The target is a type II toxin-antitoxin system HicA family toxin.

Target sequence: MPKLAPLDWKRLVRVFEADGFTIDHHHGSHIVMVKDGVPRPVVIPKRKDVARFIIANNMRTAGMTKERFFKLLDG

Starting nanobody, numbered sequentially along the chain: DVQLQESGGGSVQAGGSLTLSCTASGLTSNTYWLGWYRQAPGKERELIATIAYDGRALYKDSVQGRFIITRDNTGDNTKSTVTLQMNRLKPEDTAVYYCNTHDIISGVQTWGQGTRVTVSS

Co-folded model of the target and the binder:
């Protein structure tokens, strides 16, 4: 199984959109995304190299496994 | 520093309603989401509802449609009161309910002491 690595924020937004999240708003250099039934937002900093721990925290928020994440990341 | 004062809670029979309240002070911006976690005996603490400064509310599926979270802010962004109206309560809603603040930009969280809710059948 591949390990999480830093990723561009635009790819992350697409992954979470594919998982049913929608962009709620932008707050400065961050994108806030929400999904019905998920009681906490996904928050993505607008960086080309979003850190692994931020990705992992957002996956935990979404209830997303590593397997699902990589499937959505690569299509 | 954020300080929380919680109130409400108690015992009710199934089908009843209860209201929890939490006042947060010492807020420094409009980036704090406020909400409730709950922890039933022998279970892990779970997040059930949050509300943004502008009133956007998010709910866990298990409480969607039964619980209503609302928020009133002071005009200077330093205080908020959140209210959790819990309707059509079930015995499985029995838990300690913890008020929580979460600055979604910095990641900083503050927790209340907890309020016991008991729902008997």
């Amino acid at each position: 199984m591949p390990k999480l690595a830093p990723l561009d924020w635009k790819r992350l937004v697409r992954v979470f959109e594919a998982d049913g999240f929608t962009i709620d708003h932008h707050h400065g250099s961050h994108i806030v995304m929400v999904k019905d039934g998920v009681p906490r937002p996904v928050v993505i900093p607008k960086r080309k190299d979003v850190a692994r721990f931020i990705i992992a925290n957002n996956m935990r928020t979404a209830g997303m496994t590593k397997e699902r994440f990589f499937k959505l990341l690569d299509g | 520093d954020v300080q929380l004062q919680e109130s409400g809670g108690g015992s009710v029979q199934a089908g009843g309603s209860l209201t929890l309240s939490c006042t947060a002070s010492g807020l420094t911006s409009n980036t704090y989401w406020l909400g409730w976690y709950r922890q039933a005996p022998g279970k892990e603490r779970e997040l059930i509802a949050t509300i943004a400064y502008d009133g956007r509310a998010l709910y866990k599926d298990s409480v969607q449609g039964r619980f209503i979270i609302t928020r009133d802010n002071t005009g200077d962004n330093t205080k908020s009161t959140v209210t959790l109206q819990m309707n059509r309560l079930k015995p499985e809603d029995t838990a300690v309910y913890y008020c929580n603040t979460h600055d979604i930009i910095s990641g900083v969280q503050t927790w209340g002491q907890g309020t016991r809710v008991t729902v008997s059948s």

Every structure and binding effect we discuss is a computational prediction, not a measurement.

## Design 1: N30D/R56E

We begin by modeling N30D/R56E, and the pair appears to impair binding. In the starting nanobody, our incumbent for now, Asn30 in CDR1 only grazes the target's His27, while Arg56 in CDR2 forms a salt bridge with the target's Asp24. The variant cannot be placed on the target with confidence. A glutamate would face Asp24 with like charge, which makes R56E the natural suspect, but we cannot separate the two substitutions here.

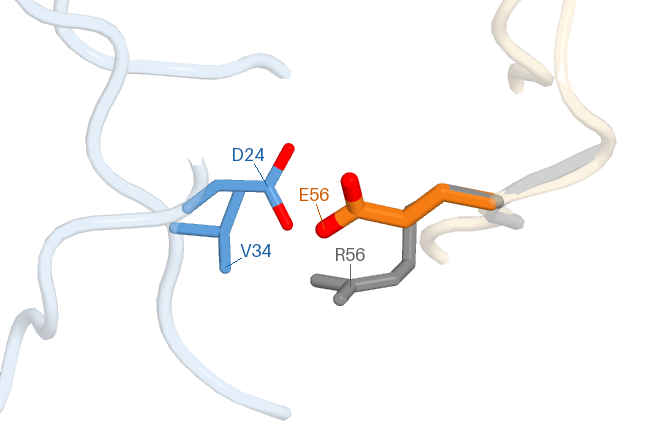
R56E near the target's Asp24 and Val34, with the variant laid onto the earlier pose, the old side chain in gray, the new one in orange and target residues in blue. In every panel, a dashed line is a polar contact in that particular model; a bond that most other predictions lack is treated as absent in the text.

## Design 2: T50S

Benchmarked against the incumbent, T50S comes out about equal in predicted binding. The nanobody's Thr50, in CDR2, hydrogen-bonds to the backbone of the target's Pro39, and serine makes the same bond. This suggests that the hydroxyl does the work and the methyl group is dispensable. With no clear gain, the incumbent keeps its threonine.

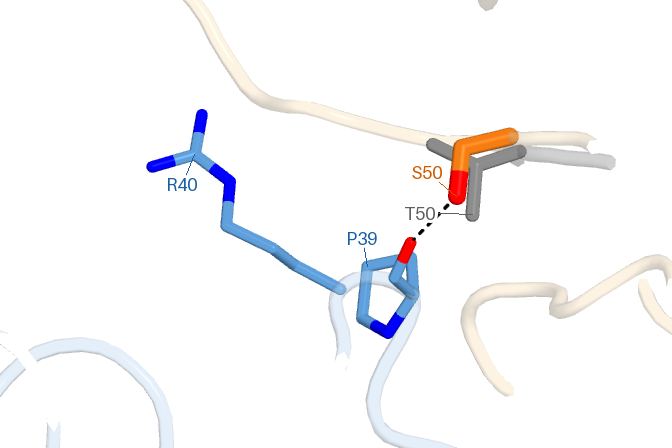
T50S beside the target's Pro39 and Arg40.

## Design 3: W33T/L58I

In the W33T/L58I variant, predicted recognition of the target is poorer. The incumbent's Trp33, in CDR1, rests against the target's Pro41, and its Leu58, in CDR2, lies against the target's Val34, Pro39, Arg40 and Pro41. The variant has no reliable pose. Threonine gives up a broad aromatic face, and isoleucine moves a branch closer to the backbone. Either could spoil the fit around Pro41, and we keep neither.

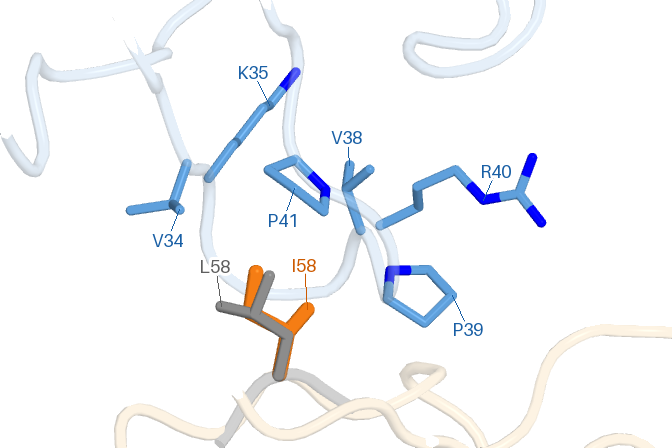
L58I laid onto the earlier pose, near the target's Val34 and the stretch from Val38 to Pro41.

## Design 4: Y59L

After Y59L, the modeled interface is plausibly as stable as before. The nanobody's Tyr59, in CDR2, only brushes the target loop at Gly37, Val38 and Pro39, and leucine does likewise. The aromatic ring seems to contribute little to binding, but replacing it brings no benefit, so the incumbent stands.

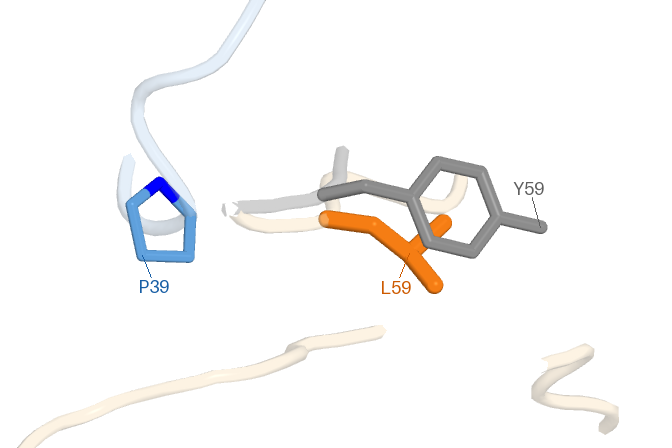
Y59L near the target's Pro39.

## Design 5: T28S

T28S is predicted to leave complex formation essentially unaffected. Position 28 is in the nanobody's CDR1, and neither threonine nor serine makes lasting contact with the target from there. Losing a methyl group away from the interface would be expected to matter little. We stay with the incumbent.

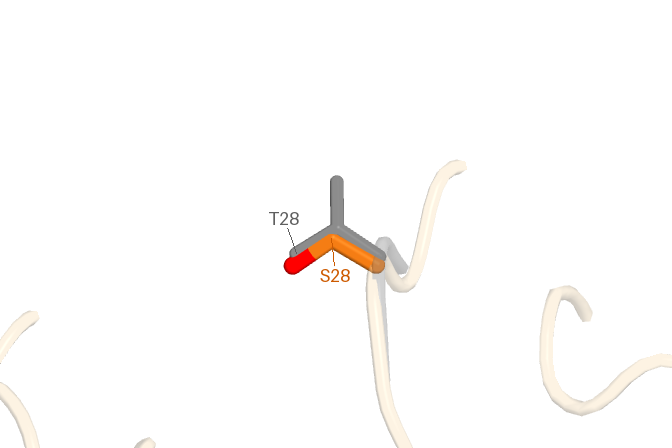
T28S, with no target residue close enough to be drawn.

## Design 6: I105N

I105N seems to diminish the predicted affinity. The nanobody's Ile105, in CDR3, sits against the target's His27 and His30, and with asparagine there the binding mode becomes uncertain. Histidine can make hydrogen bonds, so a polar partner may sound reasonable. But its ring also offers a flat surface for packing, and that is probably what the nanobody uses here. Isoleucine stays.

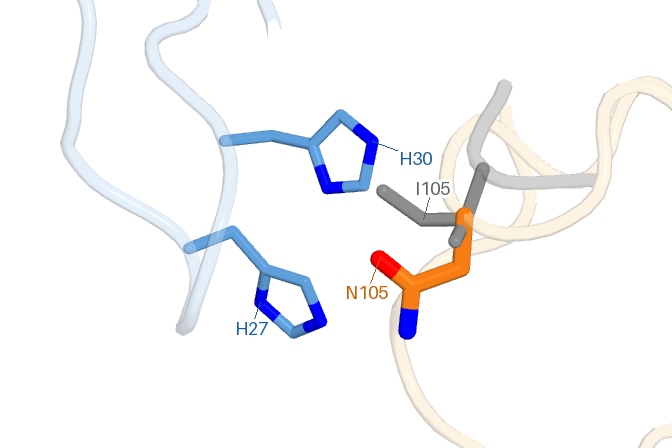
I105N beside the target's His27 and His30.

## Design 7: Y59K

Next we model Y59K, which appears to leave binding much as it was. Like the tyrosine it replaces, the nanobody's Lys59 merely skims the target's Gly37, Val38 and Pro39. Aromatic, aliphatic and positively charged side chains have now all fared alike, so we can infer that the target hardly senses this position. The incumbent is unchanged.

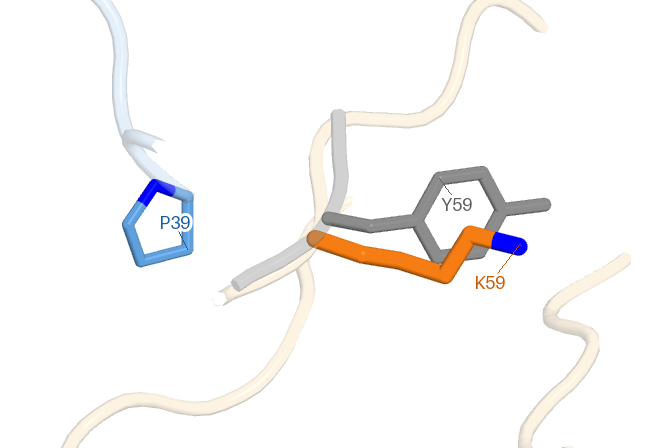
Y59K near the target's Pro39.

## Design 8: R56L

Set against the incumbent, R56L ranks lower for predicted binding. Leucine has no charge with which to replace the salt bridge from the nanobody's Arg56 to the target's Asp24, and no convincing pose emerges. This time position 56 changes alone. Together with the earlier glutamate variant, the result suggests that the positive charge matters, since a neutral replacement is enough to do harm. We keep the arginine.

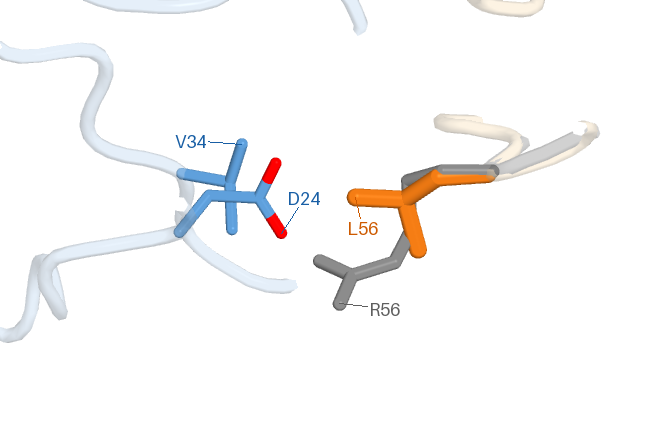
R56L laid onto the earlier pose, near the target's Asp24 and Val34.

## Design 9: L58S

With L58S, the nanobody is predicted to recognize the target less well. Its Leu58 spans the target's Val34, on a strand, and the loop residues Pro39, Arg40 and Pro41. The serine variant has no well-defined placement. A short polar side chain presumably cannot cover that largely nonpolar patch. Since the isoleucine-containing variant also lost ground, leucine's shape may count too, although that test included a second substitution. Leucine remains.

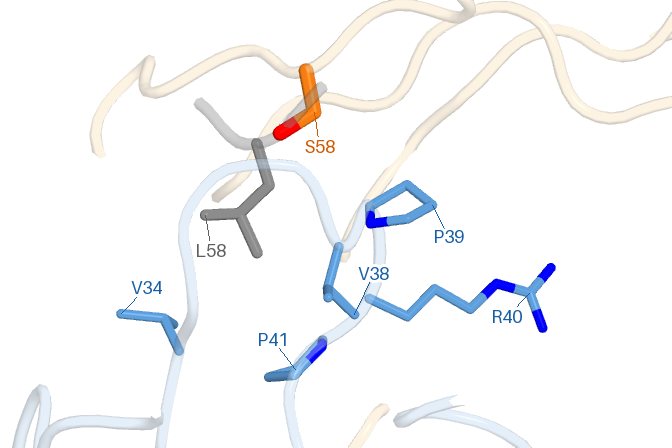
L58S among the target's Val34, Val38, Pro39, Arg40 and Pro41.

## Design 10: T31N

The interface after T31N is plausibly more stable, according to the prediction. The nanobody's Thr31, in CDR1, simply leans on the target's His27, whereas Asn31 forms a hydrogen bond with it. The amide reaches farther than threonine's hydroxyl and can both donate and accept, which likely suits the histidine. Notice that asparagine helps here and hurts at nanobody position 105, though both positions face His27. T31N becomes the incumbent.

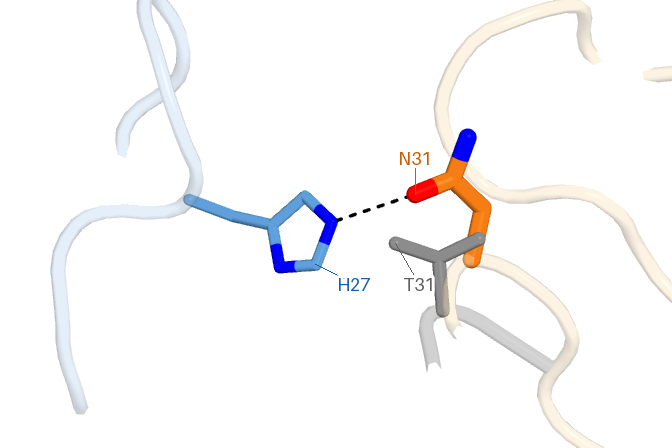
T31N beside the target's His27.

## Design 11: T50L

T50L is expected to disfavor complex formation strongly. The incumbent's Thr50 hydrogen-bonds to the backbone of the target's Pro39, which a leucine side chain cannot do, and the variant yields no trustworthy pose. Recall that serine keeps this bond and is tolerated. The site seems to call for a small hydroxyl-bearing residue, though we cannot tell the cost of losing the hydroxyl from that of adding bulk. The substitution is dropped.

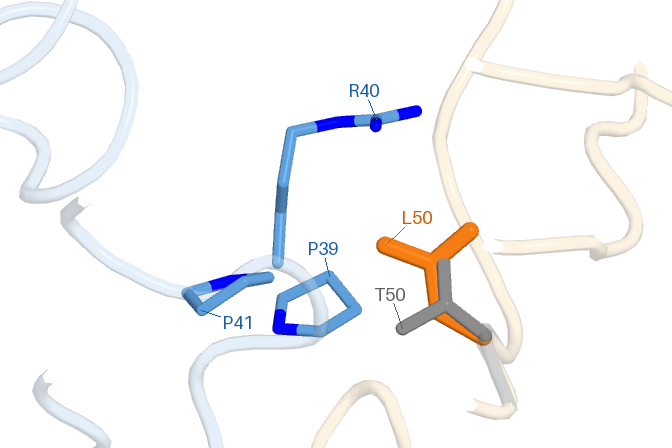
T50L laid onto the earlier pose, near the target's Pro39, Arg40 and Pro41.

## Design 12: L58S with Asn31 in place

L58S, now made on the incumbent carrying Asn31, seems to diminish the computed affinity sharply. Again we remove the nanobody leucine that lies across the target's Val34, Pro39, Arg40 and Pro41, and again the pose is unresolved. The hydrogen bond gained in CDR1 apparently cannot make up for that packing, so Leu58 stays.

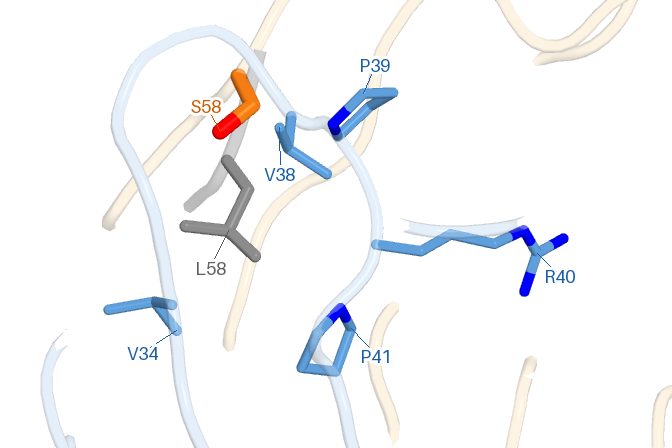
L58S with the target's Val34 and the stretch from Val38 to Pro41.

## Design 13: W33F/V108A

Here we model W33F/V108A, and it appears to impair binding severely. The incumbent's Trp33 lies against the target's Pro41, while its Val108, in CDR3, has no persistent contact with the target. The variant cannot be positioned reliably. Proline rings pack well against aromatic faces, and phenylalanine may offer too small a face. Both variants lacking Trp33 fare worse, but each carries another substitution, and V108A could act by changing how CDR3 is supported. Neither is carried forward.

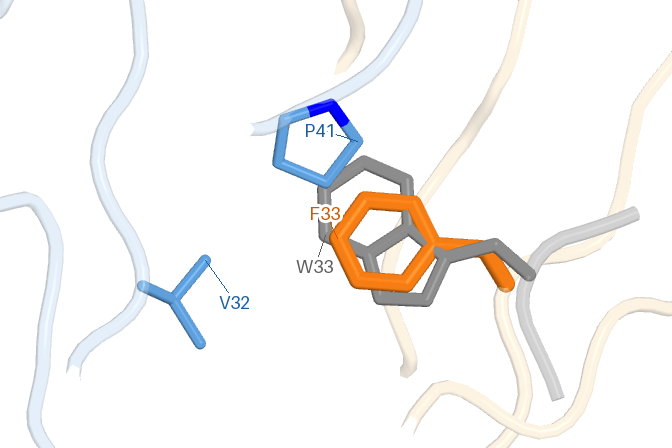
W33F near the target's Val32 and Pro41.

## Design 14: I104L

Compared with the incumbent, I104L places lower for predicted binding. The nanobody's Ile104, in CDR3, nestles against Val43 on a target strand, and the leucine variant leaves the pose in doubt. The two side chains have the same size and are both hydrophobic, so shape is the likely issue. Isoleucine's branch next to the backbone may fit the valine better or help hold the loop. We retain it.

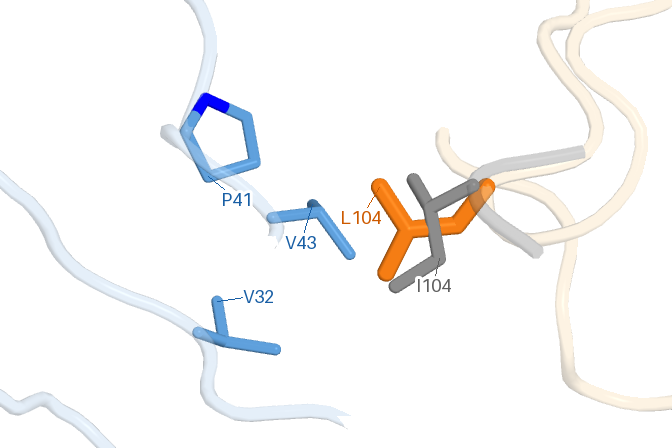
I104L near the target's Val32, Pro41 and Val43.

## Design 15: A52G

In the A52G variant, modeled recognition of the target is better. Position 52 is in the nanobody's CDR2, and neither alanine nor glycine keeps up a contact with the target, so the contacts do not explain the gain. Glycine might let the loop settle more comfortably, but that is conjecture. A52G joins T31N in the incumbent.

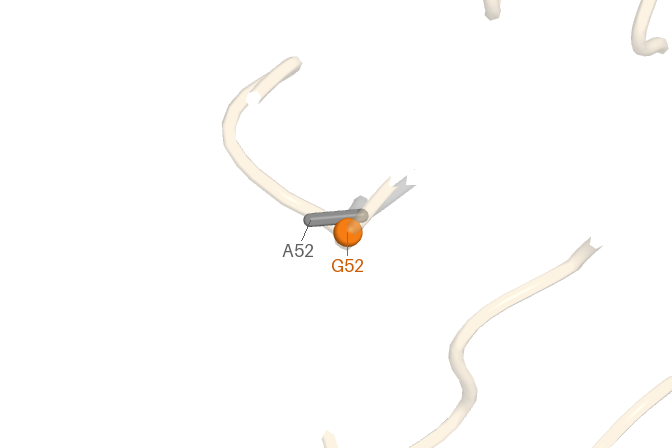
A52G, with no target residue near enough to appear.

## Design 16: I105V

After I105V, the predicted interface is about as stable as the incumbent's. The nanobody's Ile105 touches both His27 and His30 of the target, while the shorter valine keeps only the contact with His30. Given the setback with asparagine, we can infer that nonpolar character matters more here than full reach to His27. Valine offers no advantage, so isoleucine stays.

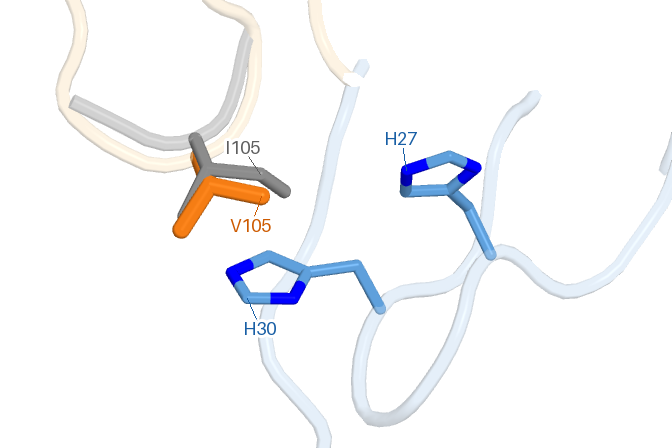
I105V beside the target's His27 and His30.

## Design 17: T50S/D54G

T50S/D54G likely favors complex formation, by prediction. The nanobody's Ser50 preserves the threonine's hydrogen bond to the backbone of the target's Pro39. Position 54, also in CDR2, makes no sustained target contact as either aspartate or glycine, so the contacts leave the improvement unexplained. T50S alone was neutral in an earlier background, which hints at a role for the lost charge or added flexibility at position 54. But D54G is never tested alone, so the credit belongs to the pair, and both enter the incumbent.

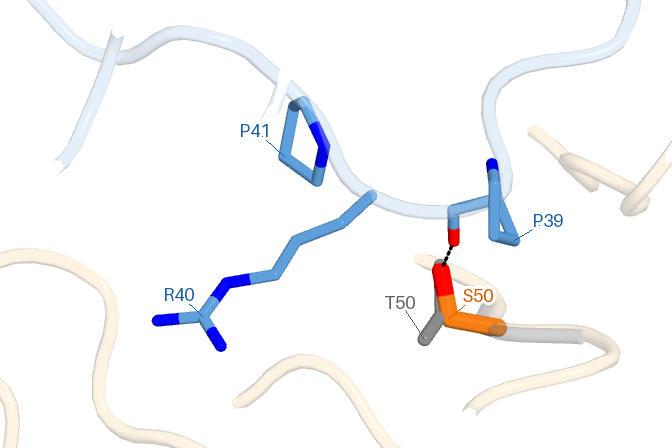
T50S near the target's Pro39, Arg40 and Pro41.

## The resulting nanobody

The best design overall carries T31N/T50S/A52G/D54G. Its predicted binding is far better than that of the starting nanobody, and its interface is modeled with confidence.

Final sequence: DVQLQESGGGSVQAGGSLTLSCTASGLTSNNYWLGWYRQAPGKERELIASIGYGGRALYKDSVQGRFIITRDNTGDNTKSTVTLQMNRLKPEDTAVYYCNTHDIISGVQTWGQGTRVTVSS

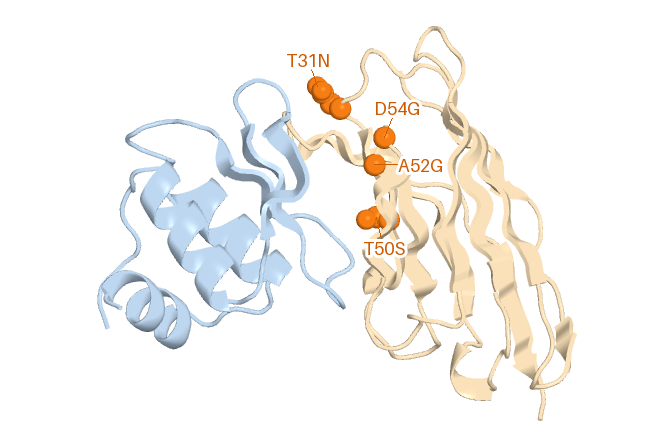
The whole final complex, with the target in pale blue, the nanobody in pale orange and the side chains that differ from the start as orange spheres.

So what does this target want? Around its loop from Pro39 to Pro41, the predictions favor close packing plus a well-placed hydroxyl. That means leucine at nanobody position 58, serine or threonine at 50 to reach the Pro39 backbone, and probably tryptophan at 33 against Pro41. The nanobody's framework residues Leu47 and Lys60 also rest on this loop, and its His102 packs against and hydrogen-bonds to the target's Arg40, though none of these three is varied.

On the target's strands, the predictions favor arginine at nanobody position 56 to pair with Asp24, asparagine at 31 to hydrogen-bond with His27, isoleucine at 104 against Val43, and isoleucine or valine at 105 against His30. They also favor glycine at nanobody position 52 and, alongside Ser50, at 54, for reasons the contacts do not reveal. Positions 28 and 59 tolerate the substitutions tried.

What the predictions advise against in the nanobody is losing the positive charge at 56, putting a bulky nonpolar residue at 50, or making 58 or 105 polar. Even a swap as mild as isoleucine to leucine at 104 is expected to weaken binding.